Shaping a nanobody against an HNH endonuclease

A phenylalanine, the only one in the target sequence, sits on a helix in the site considered here, near a loop bearing cysteines. The target is an HNH endonuclease, or possibly one domain of it, and the binder is a nanobody.

Target sequence: MNKRKRLDDKLYKITRPKAIERDSIDGYPCCVICGAPATEVHHILPRGRGGTSELTNLACLCRYCHENLAHGVFAKETKRKLEAIIEERTKRYEEN

Starting nanobody: QVQLVESGGGLVQAGGSLRLSCAVSGRTDDIFFQGWFRQAPGKEREFVAGIFVRGGIDYVADSAKGRFTISRDNAKNSVYLQMDSLKPEDTALYYCAADAGYGGPNAFGPGGMDYWGQGTQVTVSS

This is the structural model for those sequences.
């Protein structure tokens, strides 16, 4: 495991629970796209494509939206929409 | 169950506009996605635009991007498709559809929708 991956894994341990808290309603993580219960924390820019575990690169998704919208024919549009939404949510989360 | 009734179709000249409406009634609590599909003669039914109920996030097919806008009235559970800059290629029977999560793995395909309306005809003359 290279040094960059090890450092990012340490960052992810810090940011993952923050992303869950940011994307929770009444203590339950909700999919950023559809509002159903979230089942995963998605890297908006995937790690294999140079993405890191900064809080602004993480979004809670349900399995359906992850498989069908974050991947496939809508992947580029979903990435753009998530970037905009998560940037704004993260600003509000960090200000409080 | 859930009933969907489309309205607003008609004949319009190319470059014109139409606004389709979809009235939704019945047990709507489980609906998480509403959309519009269309079918031209001799073609398969294809996705046009859809919107997620809770988040309001929408998706529009590439053929309609920049020309069609989907919106939803949460109080009425009604869905609207504003169609601008219409082309003869947009001529089709337009269906409102809804997904309550009972369908298959591709909710944007017709096989993923749980409920369908009867359709409203849109005809765009050159």
């Amino acid at each position: 495991m290279n040094k960059r991956k090890r450092l990012d894994d340490k960052l992810y341990k810090i940011t993952r629970p923050k992303a869950i808290e940011r994307d929770s309603i009444d203590g339950y993580p909700c999919c950023v796209i559809c509002g159903a219960p979230a089942t995963e924390v998605h890297h908006i820019l995937p790690r294999g494509r140079g993405g890191t575990s900064e809080l602004t690169n993480l979004a809670c998704l349900c399995r359906y939206c992850h498989e069908n919208l974050a991947h496939g024919v809508f992947a580029k549009e979903t990435k753009r929409k998530l970037e905009a939404i998560i940037e704004e949510r993260t600003k509000r989360y960090e200000e409080n | 169950q859930v009933q969907l009734v489309e309205s607003g179709g008609g004949l319009v000249q190319a470059g014109g506009s139409l606004r389709l409406s979809c009235a939704v009634s019945g047990r709507t609590d489980d609906i998480f996605f509403q959309g519009w599909f269309r079918q031209a003669p001799g073609k398969e039914r294809e996705f046009v635009a859809g919107i997620f109920v809770r988040g309001g996030i929408d998706y529009v097919a590439d053929s309609a991007k920049g020309r069609f806008t989907i919106s939803r009235d949460n109080a009425k559970n009604s869905v609207y498709l504003q169609m601008d800059s219409l082309k003869p290629e947009d001529t089709a029977l337009y269906y409102c559809a809804a997904d309550a999560g009972y369908g298959g793995p591709n909710a944007f395909g017709p096989g993923g929708m749980d409920y369908w309306g009867q359709g409203t005809q849109v005809t765009v003359s050159s």

Every structure here, and every verdict on whether binding rises or falls, is computed rather than measured. Residues are numbered sequentially along each chain, without an antibody numbering scheme. Replacements are always in the binder, and each trial is built on and compared with the best design so far. That is initially the starting nanobody, which the model cannot place reliably on the target.

1. Might replacing Tyr59 with Leu in CDR2 and Phe108 with Leu in CDR3 weaken binding? Yes, poorer binding is expected. Both replacements trade an aromatic ring for a smaller, branched side chain. Neither design has a dependable pose, so contacts cannot explain the loss, and we keep the starting sequence.

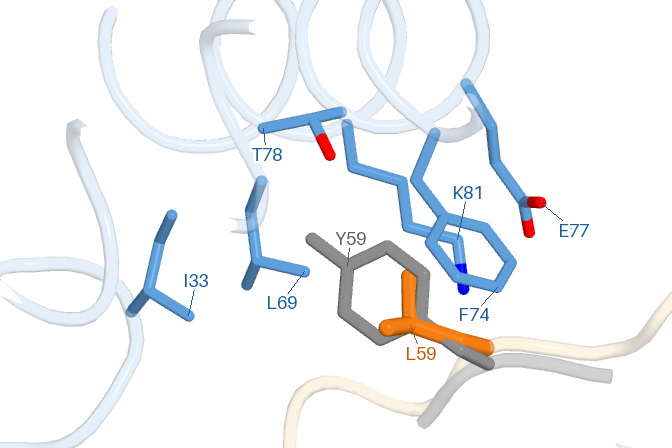
Tyr59 to Leu, with the old side chain gray, the new one orange, and target residues including Leu69, Phe74 and Thr78 blue. In every panel, a dashed line is a polar contact in that particular model; the text follows the consensus of the predictions, so the two can differ.

2. Can you tell me whether Gly103 to Arg and Asn106 to Arg, both in CDR3, lose or gain affinity? They are predicted to gain it, and both are carried forward. A credible pose now emerges, although Arg103 only grazes the target's Tyr64 and Arg106 finds no lasting partner. Such sparse contacts do little to explain the gain.

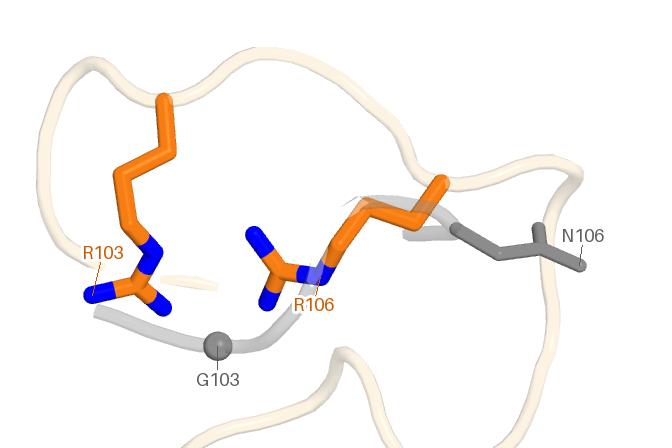
Gly103 to Arg and Asn106 to Arg, with the old binder laid onto the new pose and no target residue near enough to draw.

3. So if I change Phe52 to Ser and Asp58 to Glu in CDR2, does binding go down? Yes, predicted binding drops, and we discard the pair. Phe52 rests against the target's Ile33, Cys34 and Leu69, while Asp58 forms a salt bridge with the target's Lys81. The variant has no reliable pose. Glutamate keeps the charge, so losing the greasy ring is the likelier cause, though neither replacement is tested alone.

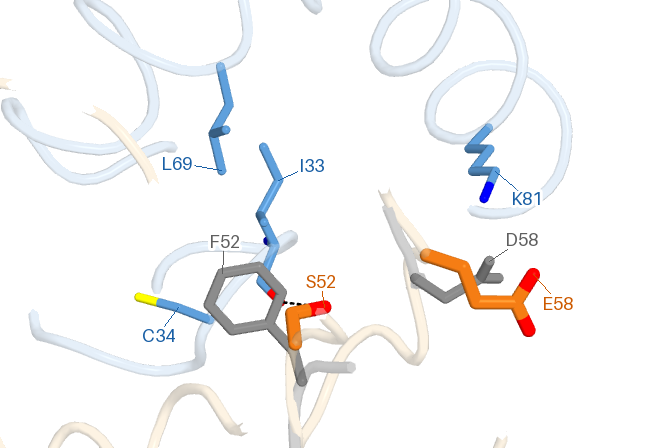
Phe52 to Ser and Asp58 to Glu, with the target's Ile33, Cys34, Leu69 and Lys81.

4. Might Gly55 to Trp in CDR2, with Tyr102 to Leu in CDR3, be expected to bind more poorly? No, it should bind far better, and both replacements stay. Gly55 merely brushes the target's Ile85, whereas Trp55 lies against the target's Ile25, Cys34 and Gly35 and hydrogen-bonds to the backbone of its Cys31. A broad ring with a hydrogen-bond donor plausibly suits this loop. Leu102 gives up the tyrosine's contact with the target's Ala36. Elsewhere, the binder's Phe47 reaches the target's Phe74, Tyr59 gains the target's Lys81 as Ile57 leaves it, and the binder's Lys65 nears the like-charged target Arg80. With so much shifting, the credit belongs to the pair.

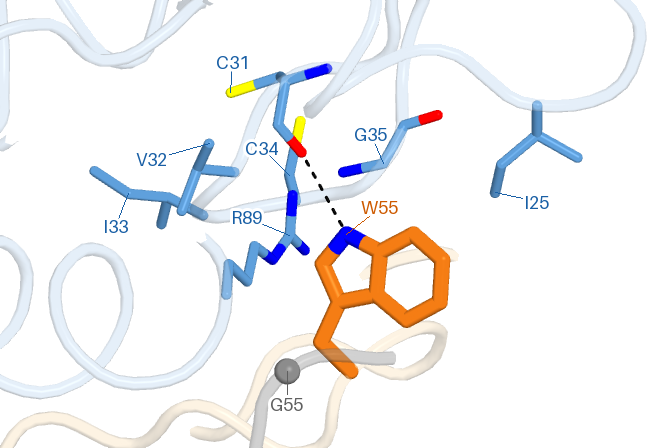
Gly55 to Trp, with target residues including Ile25, Cys31, Cys34 and Gly35.

5. Would you say that Arg54 to Gly in CDR2, with Arg106 to Gln, loses or gains affinity? The prediction is a large loss, so we keep both arginines. Arg54 leans on the target's Gly35 and hydrogen-bonds to its backbone, while Gly54 only skims the target's Cys34. Gln106 turns a faint contact into a backbone hydrogen bond with the target's Asn68, and the binder's Ala107 gains one too. These gains apparently cannot offset a looser hold on the loop.

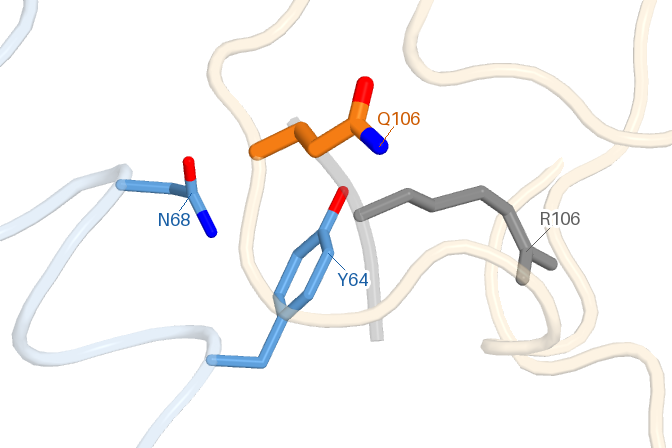
Arg106 to Gln, with the target's Tyr64 and Asn68.

6. If I introduce Arg54 to Ile and Tyr59 to Met, does binding fall? Yes, it falls steeply in the model, and neither is kept. Tyr59 nestles among the target's Leu69, Phe74, Glu77 and Lys81 and hydrogen-bonds to its Thr78. The variant cannot be placed with confidence, perhaps because neither new side chain can supply the hydrogen bonding of the one it replaces.

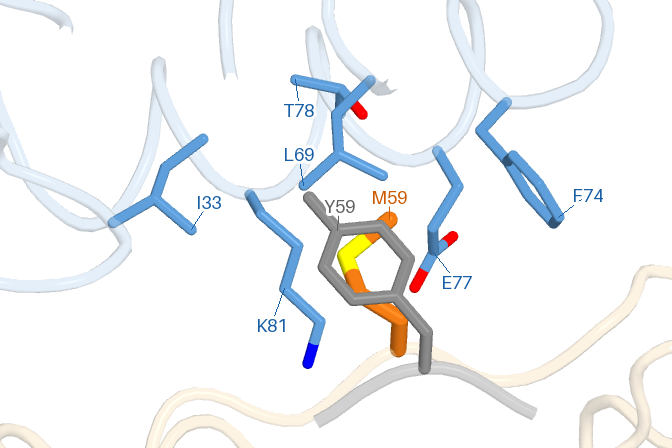
Tyr59 to Met, with target residues including Leu69, Phe74, Thr78 and Lys81.

7. Should we expect Phe52 to Asn, with Arg106 to Lys, to bind more poorly? Yes, much poorer binding is expected, and we move on without them. No trustworthy pose remains. Lysine preserves the charge at a position that hardly meets the target, so suspicion falls on putting a polar amide where Phe52 covers the target's Ile33, Cys34 and Leu69.

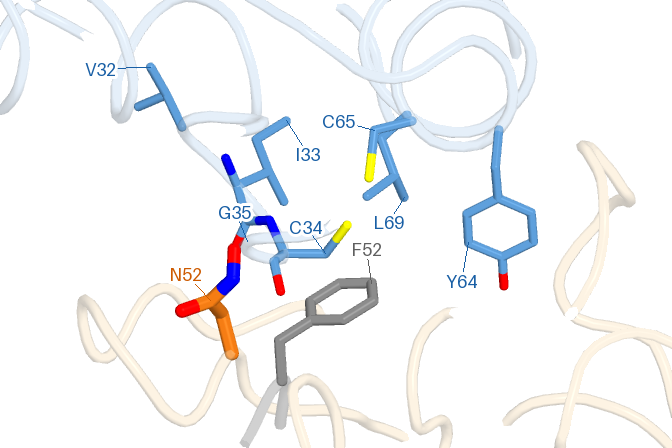
Phe52 to Asn, with target residues including Ile33, Cys34 and Leu69.

8. What about Tyr59 to Phe with Arg106 to Lys: is affinity lost or gained? Predicted affinity is lost, and the best design so far stands. Phe59 keeps the same neighbors but cannot hydrogen-bond to the target's Thr78. Like the arginine, Lys106 only brushes the target's Tyr64 and Asn68. The binder's Phe32 and Phe52 both gain contact with that Tyr64, which leaves the missing hydroxyl as a reasonable suspect.

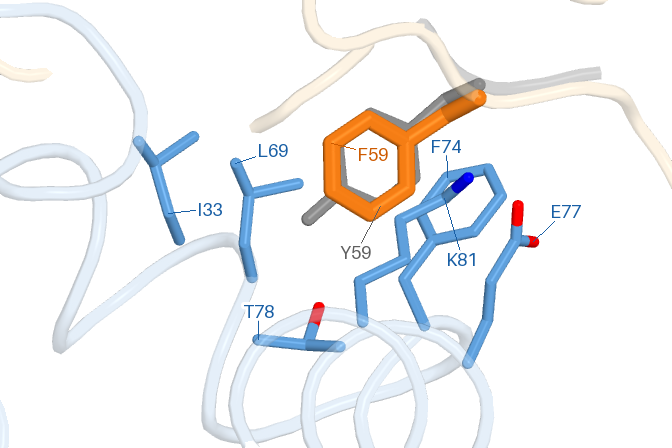
Tyr59 to Phe, with target residues including Phe74, Glu77 and Thr78.

9. So if I pair Arg106 to Lys with Tyr59 to His, does binding go down? Yes, the computed drop is large, and the pair is dropped. The pose becomes uncertain. This variant differs from the previous one only at position 59, so histidine serves worse there than phenylalanine. Its smaller, more polar ring probably covers the target's Leu69 and Phe74 less well.

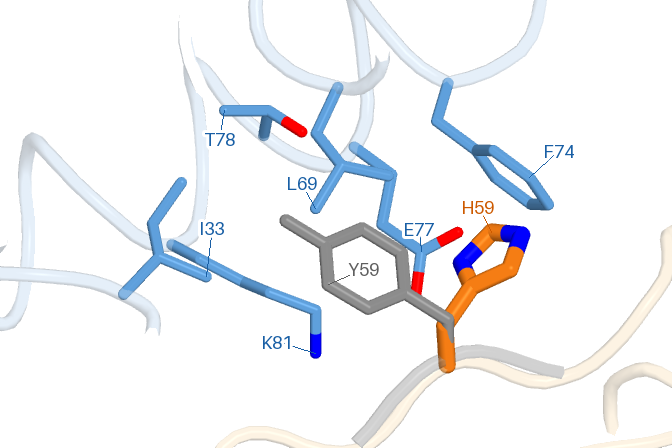
Tyr59 to His, laid onto the earlier design's pose, with target residues including Leu69, Phe74 and Thr78.

10. Might Phe52 to Thr, with Arg54 to Tyr, weaken binding? Yes, it should be far weaker, so neither stays. Thr52 still contacts the target's Ile33 and Cys34, and even hydrogen-bonds to the Ile33 backbone, but it no longer reaches the target's Leu69. Tyr54 rests on the target's Gly35 without the arginine's hydrogen bond. One new polar contact seems a poor exchange for these losses.

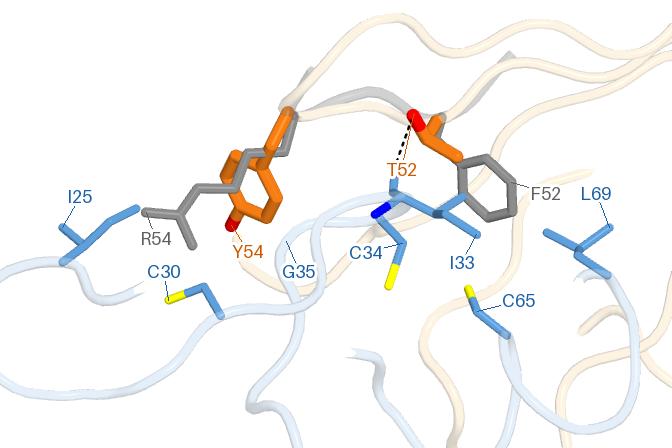
Phe52 to Thr and Arg54 to Tyr, with target residues including Ile33, Cys34, Gly35 and Leu69.

11. Can you tell me whether Phe52 to Gln and Arg54 to Ser lose or gain affinity? They lose a great deal of predicted affinity and are set aside. The model finds no dependable placement. Glutamine lacks the nonpolar face that meets the target's Ile33 and Leu69, and serine lacks the reach of arginine. Either could be responsible.

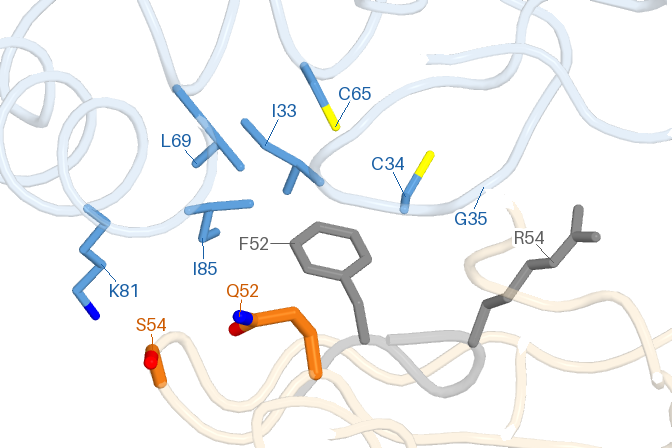
Phe52 to Gln and Arg54 to Ser, with target residues including Ile33, Gly35 and Leu69.

12. If I make two conservative replacements, Asp58 to Glu and Tyr59 to Phe, does binding go down? Yes, modelled binding declines, and we keep neither. Glu58 preserves the aspartate's backbone hydrogen bond with the target's Lys81, and the binder's Phe108 gains the target's Tyr64. Phe59 again keeps its neighbors but loses the bond to the target's Thr78. A repeated loss with a different companion strengthens the case for the hydroxyl.

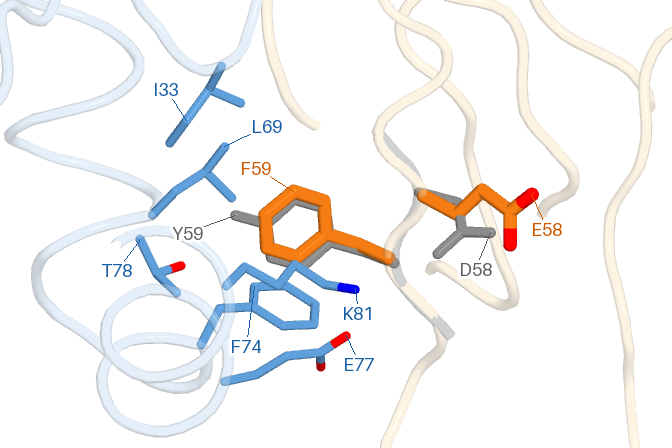
Asp58 to Glu and Tyr59 to Phe, with target residues including Phe74, Thr78 and Lys81.

13. Might Tyr59 to Glu, with Arg106 to Met, be expected to bind more poorly? Yes, it should bind far more poorly, and the best design so far is unchanged. There is no reliable pose to inspect. A carboxylate would plausibly be unwelcome beside the target's Leu69, Phe74 and Glu77, although removing the charge at position 106 may also matter.

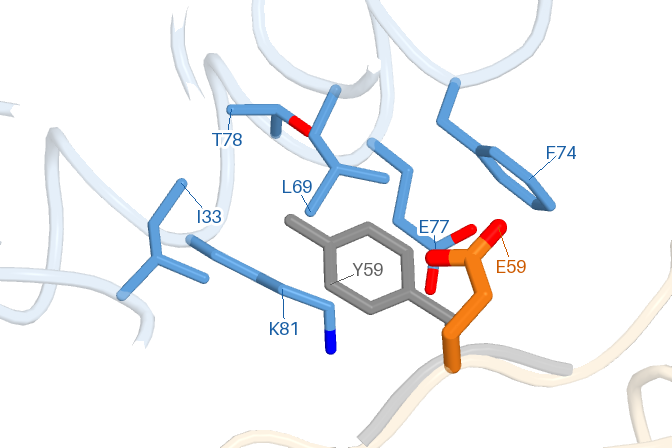
Tyr59 to Glu, laid onto the earlier design's pose, with target residues including Leu69, Phe74 and Glu77.

14. Do Asp30 to Ser in CDR1 and Val53 to Gly in CDR2 lose or gain affinity? They gain predicted affinity, and both are carried forward. Neither old residue holds the target steadily, nor does Ser30, and Gly53 only grazes the target's Cys34. The larger changes are indirect. Arg54 exchanges its bond to the target's Gly35 for a backbone-to-backbone hydrogen bond with Cys34. Phe52 leaves the target's Ile33 and Cys34 for its Tyr64, and Phe108 gains a backbone hydrogen bond to the target's Asn68. Glycine may let CDR2 settle differently, but its effect is not separated from the serine's.

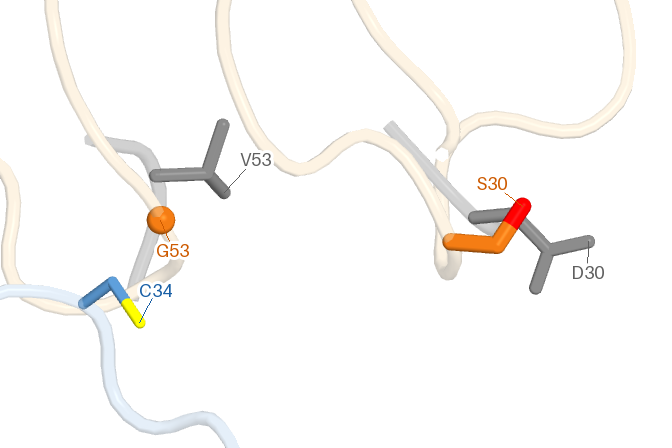
Asp30 to Ser and Val53 to Gly, with the target's Cys34.

15. So if I introduce Phe52 to Ile, with Ala107 to Pro in CDR3, does binding go down? Yes, it is predicted to drop, and neither is retained. Phe52 sits against the target's Tyr64 and Leu69, whereas Ile52 makes only glancing contacts, suggesting that hydrophobicity alone is not enough. Pro107, like the alanine, scarcely meets the target. Its neighbor Phe108 gains the target's Leu69 but loses both packing and hydrogen bonding with the target's Asn68.

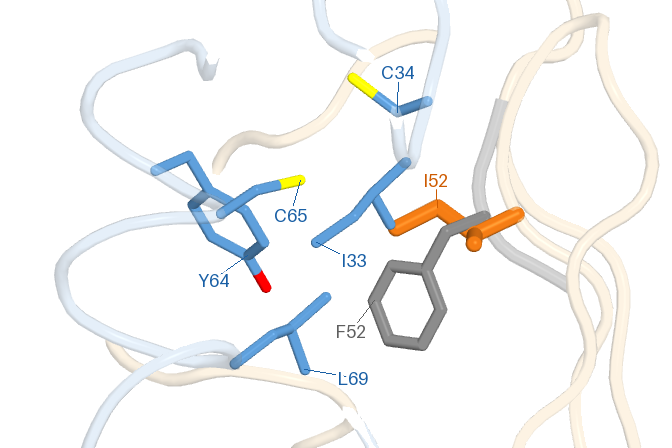
Phe52 to Ile, with target residues including Ile33, Tyr64 and Leu69.

16. Might Trp55 to Met, with Tyr59 to Leu, bind more poorly? Yes, far poorer binding is expected, and both are discarded. Trp55 spreads over the target's Ile25, Ile33, Cys34 and Gly35 and bonds to its Cys31 backbone, while Tyr59 holds the helical patch around the target's Phe74. The variant has no convincing pose, probably because each position loses both a ring and a hydrogen-bonding group.

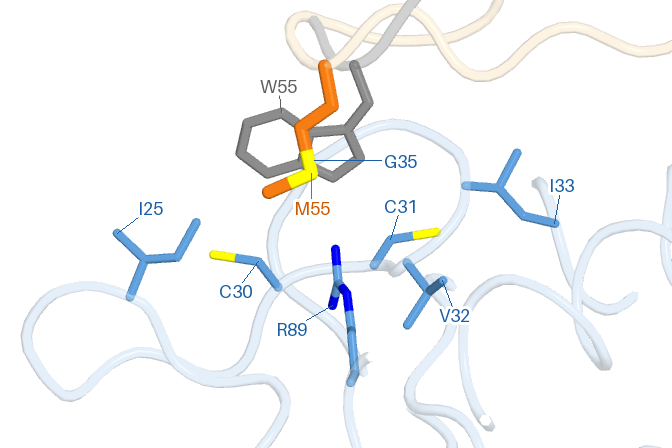
Trp55 to Met, with target residues including Ile25, Cys31, Ile33 and Gly35.

The best design overall comes from trial 14. It carries Asp30 to Ser, Val53 to Gly, Gly55 to Trp, Tyr102 to Leu, Gly103 to Arg and Asn106 to Arg. It is predicted to bind far better than the start, with moderate confidence in the modelled interface.

Final nanobody: QVQLVESGGGLVQAGGSLRLSCAVSGRTDSIFFQGWFRQAPGKEREFVAGIFGRWGIDYVADSAKGRFTISRDNAKNSVYLQMDSLKPEDTALYYCAADAGLRGPRAFGPGGMDYWGQGTQVTVSS

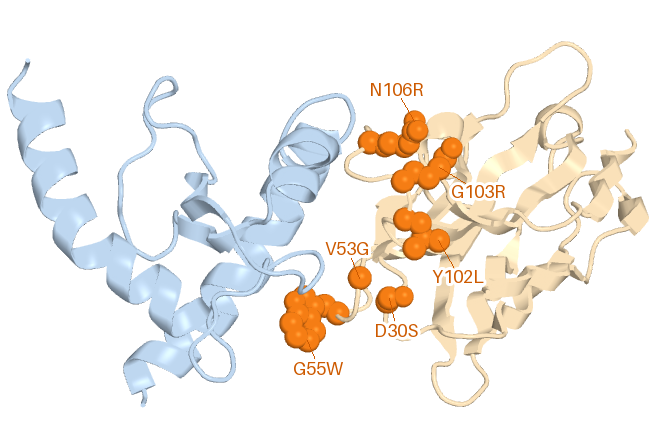
The whole final complex, with the target pale blue, the binder pale orange, and side chains that differ from the start as orange spheres.

What, then, does this target want? The predictions favor a CDR2 that spans the cysteine-bearing loop and the neighboring helices with aromatic side chains. At binder position 55 they favor tryptophan, which covers the loop and bonds to the target's Cys31 backbone. At 59 they favor tyrosine, with its ring against the target's Leu69 and Phe74 and its hydroxyl available to Thr78. At 52 they favor phenylalanine against the target's Tyr64 and Leu69, followed by glycine at 53 and arginine at 54, although the final bond from 54 uses its backbone. The binder's Phe32, Phe47 and Phe108 extend the aromatic contact around the target's Tyr64 and Phe74. The binder's Lys65 forms a salt bridge with the target's Glu77, despite lying near its Arg80.

Because replacements come in pairs, these preferences remain inferences. The predictions argue against smaller or polar side chains at 52, against giving up Arg54 or Trp55, and against losing either the ring or the hydroxyl of Tyr59.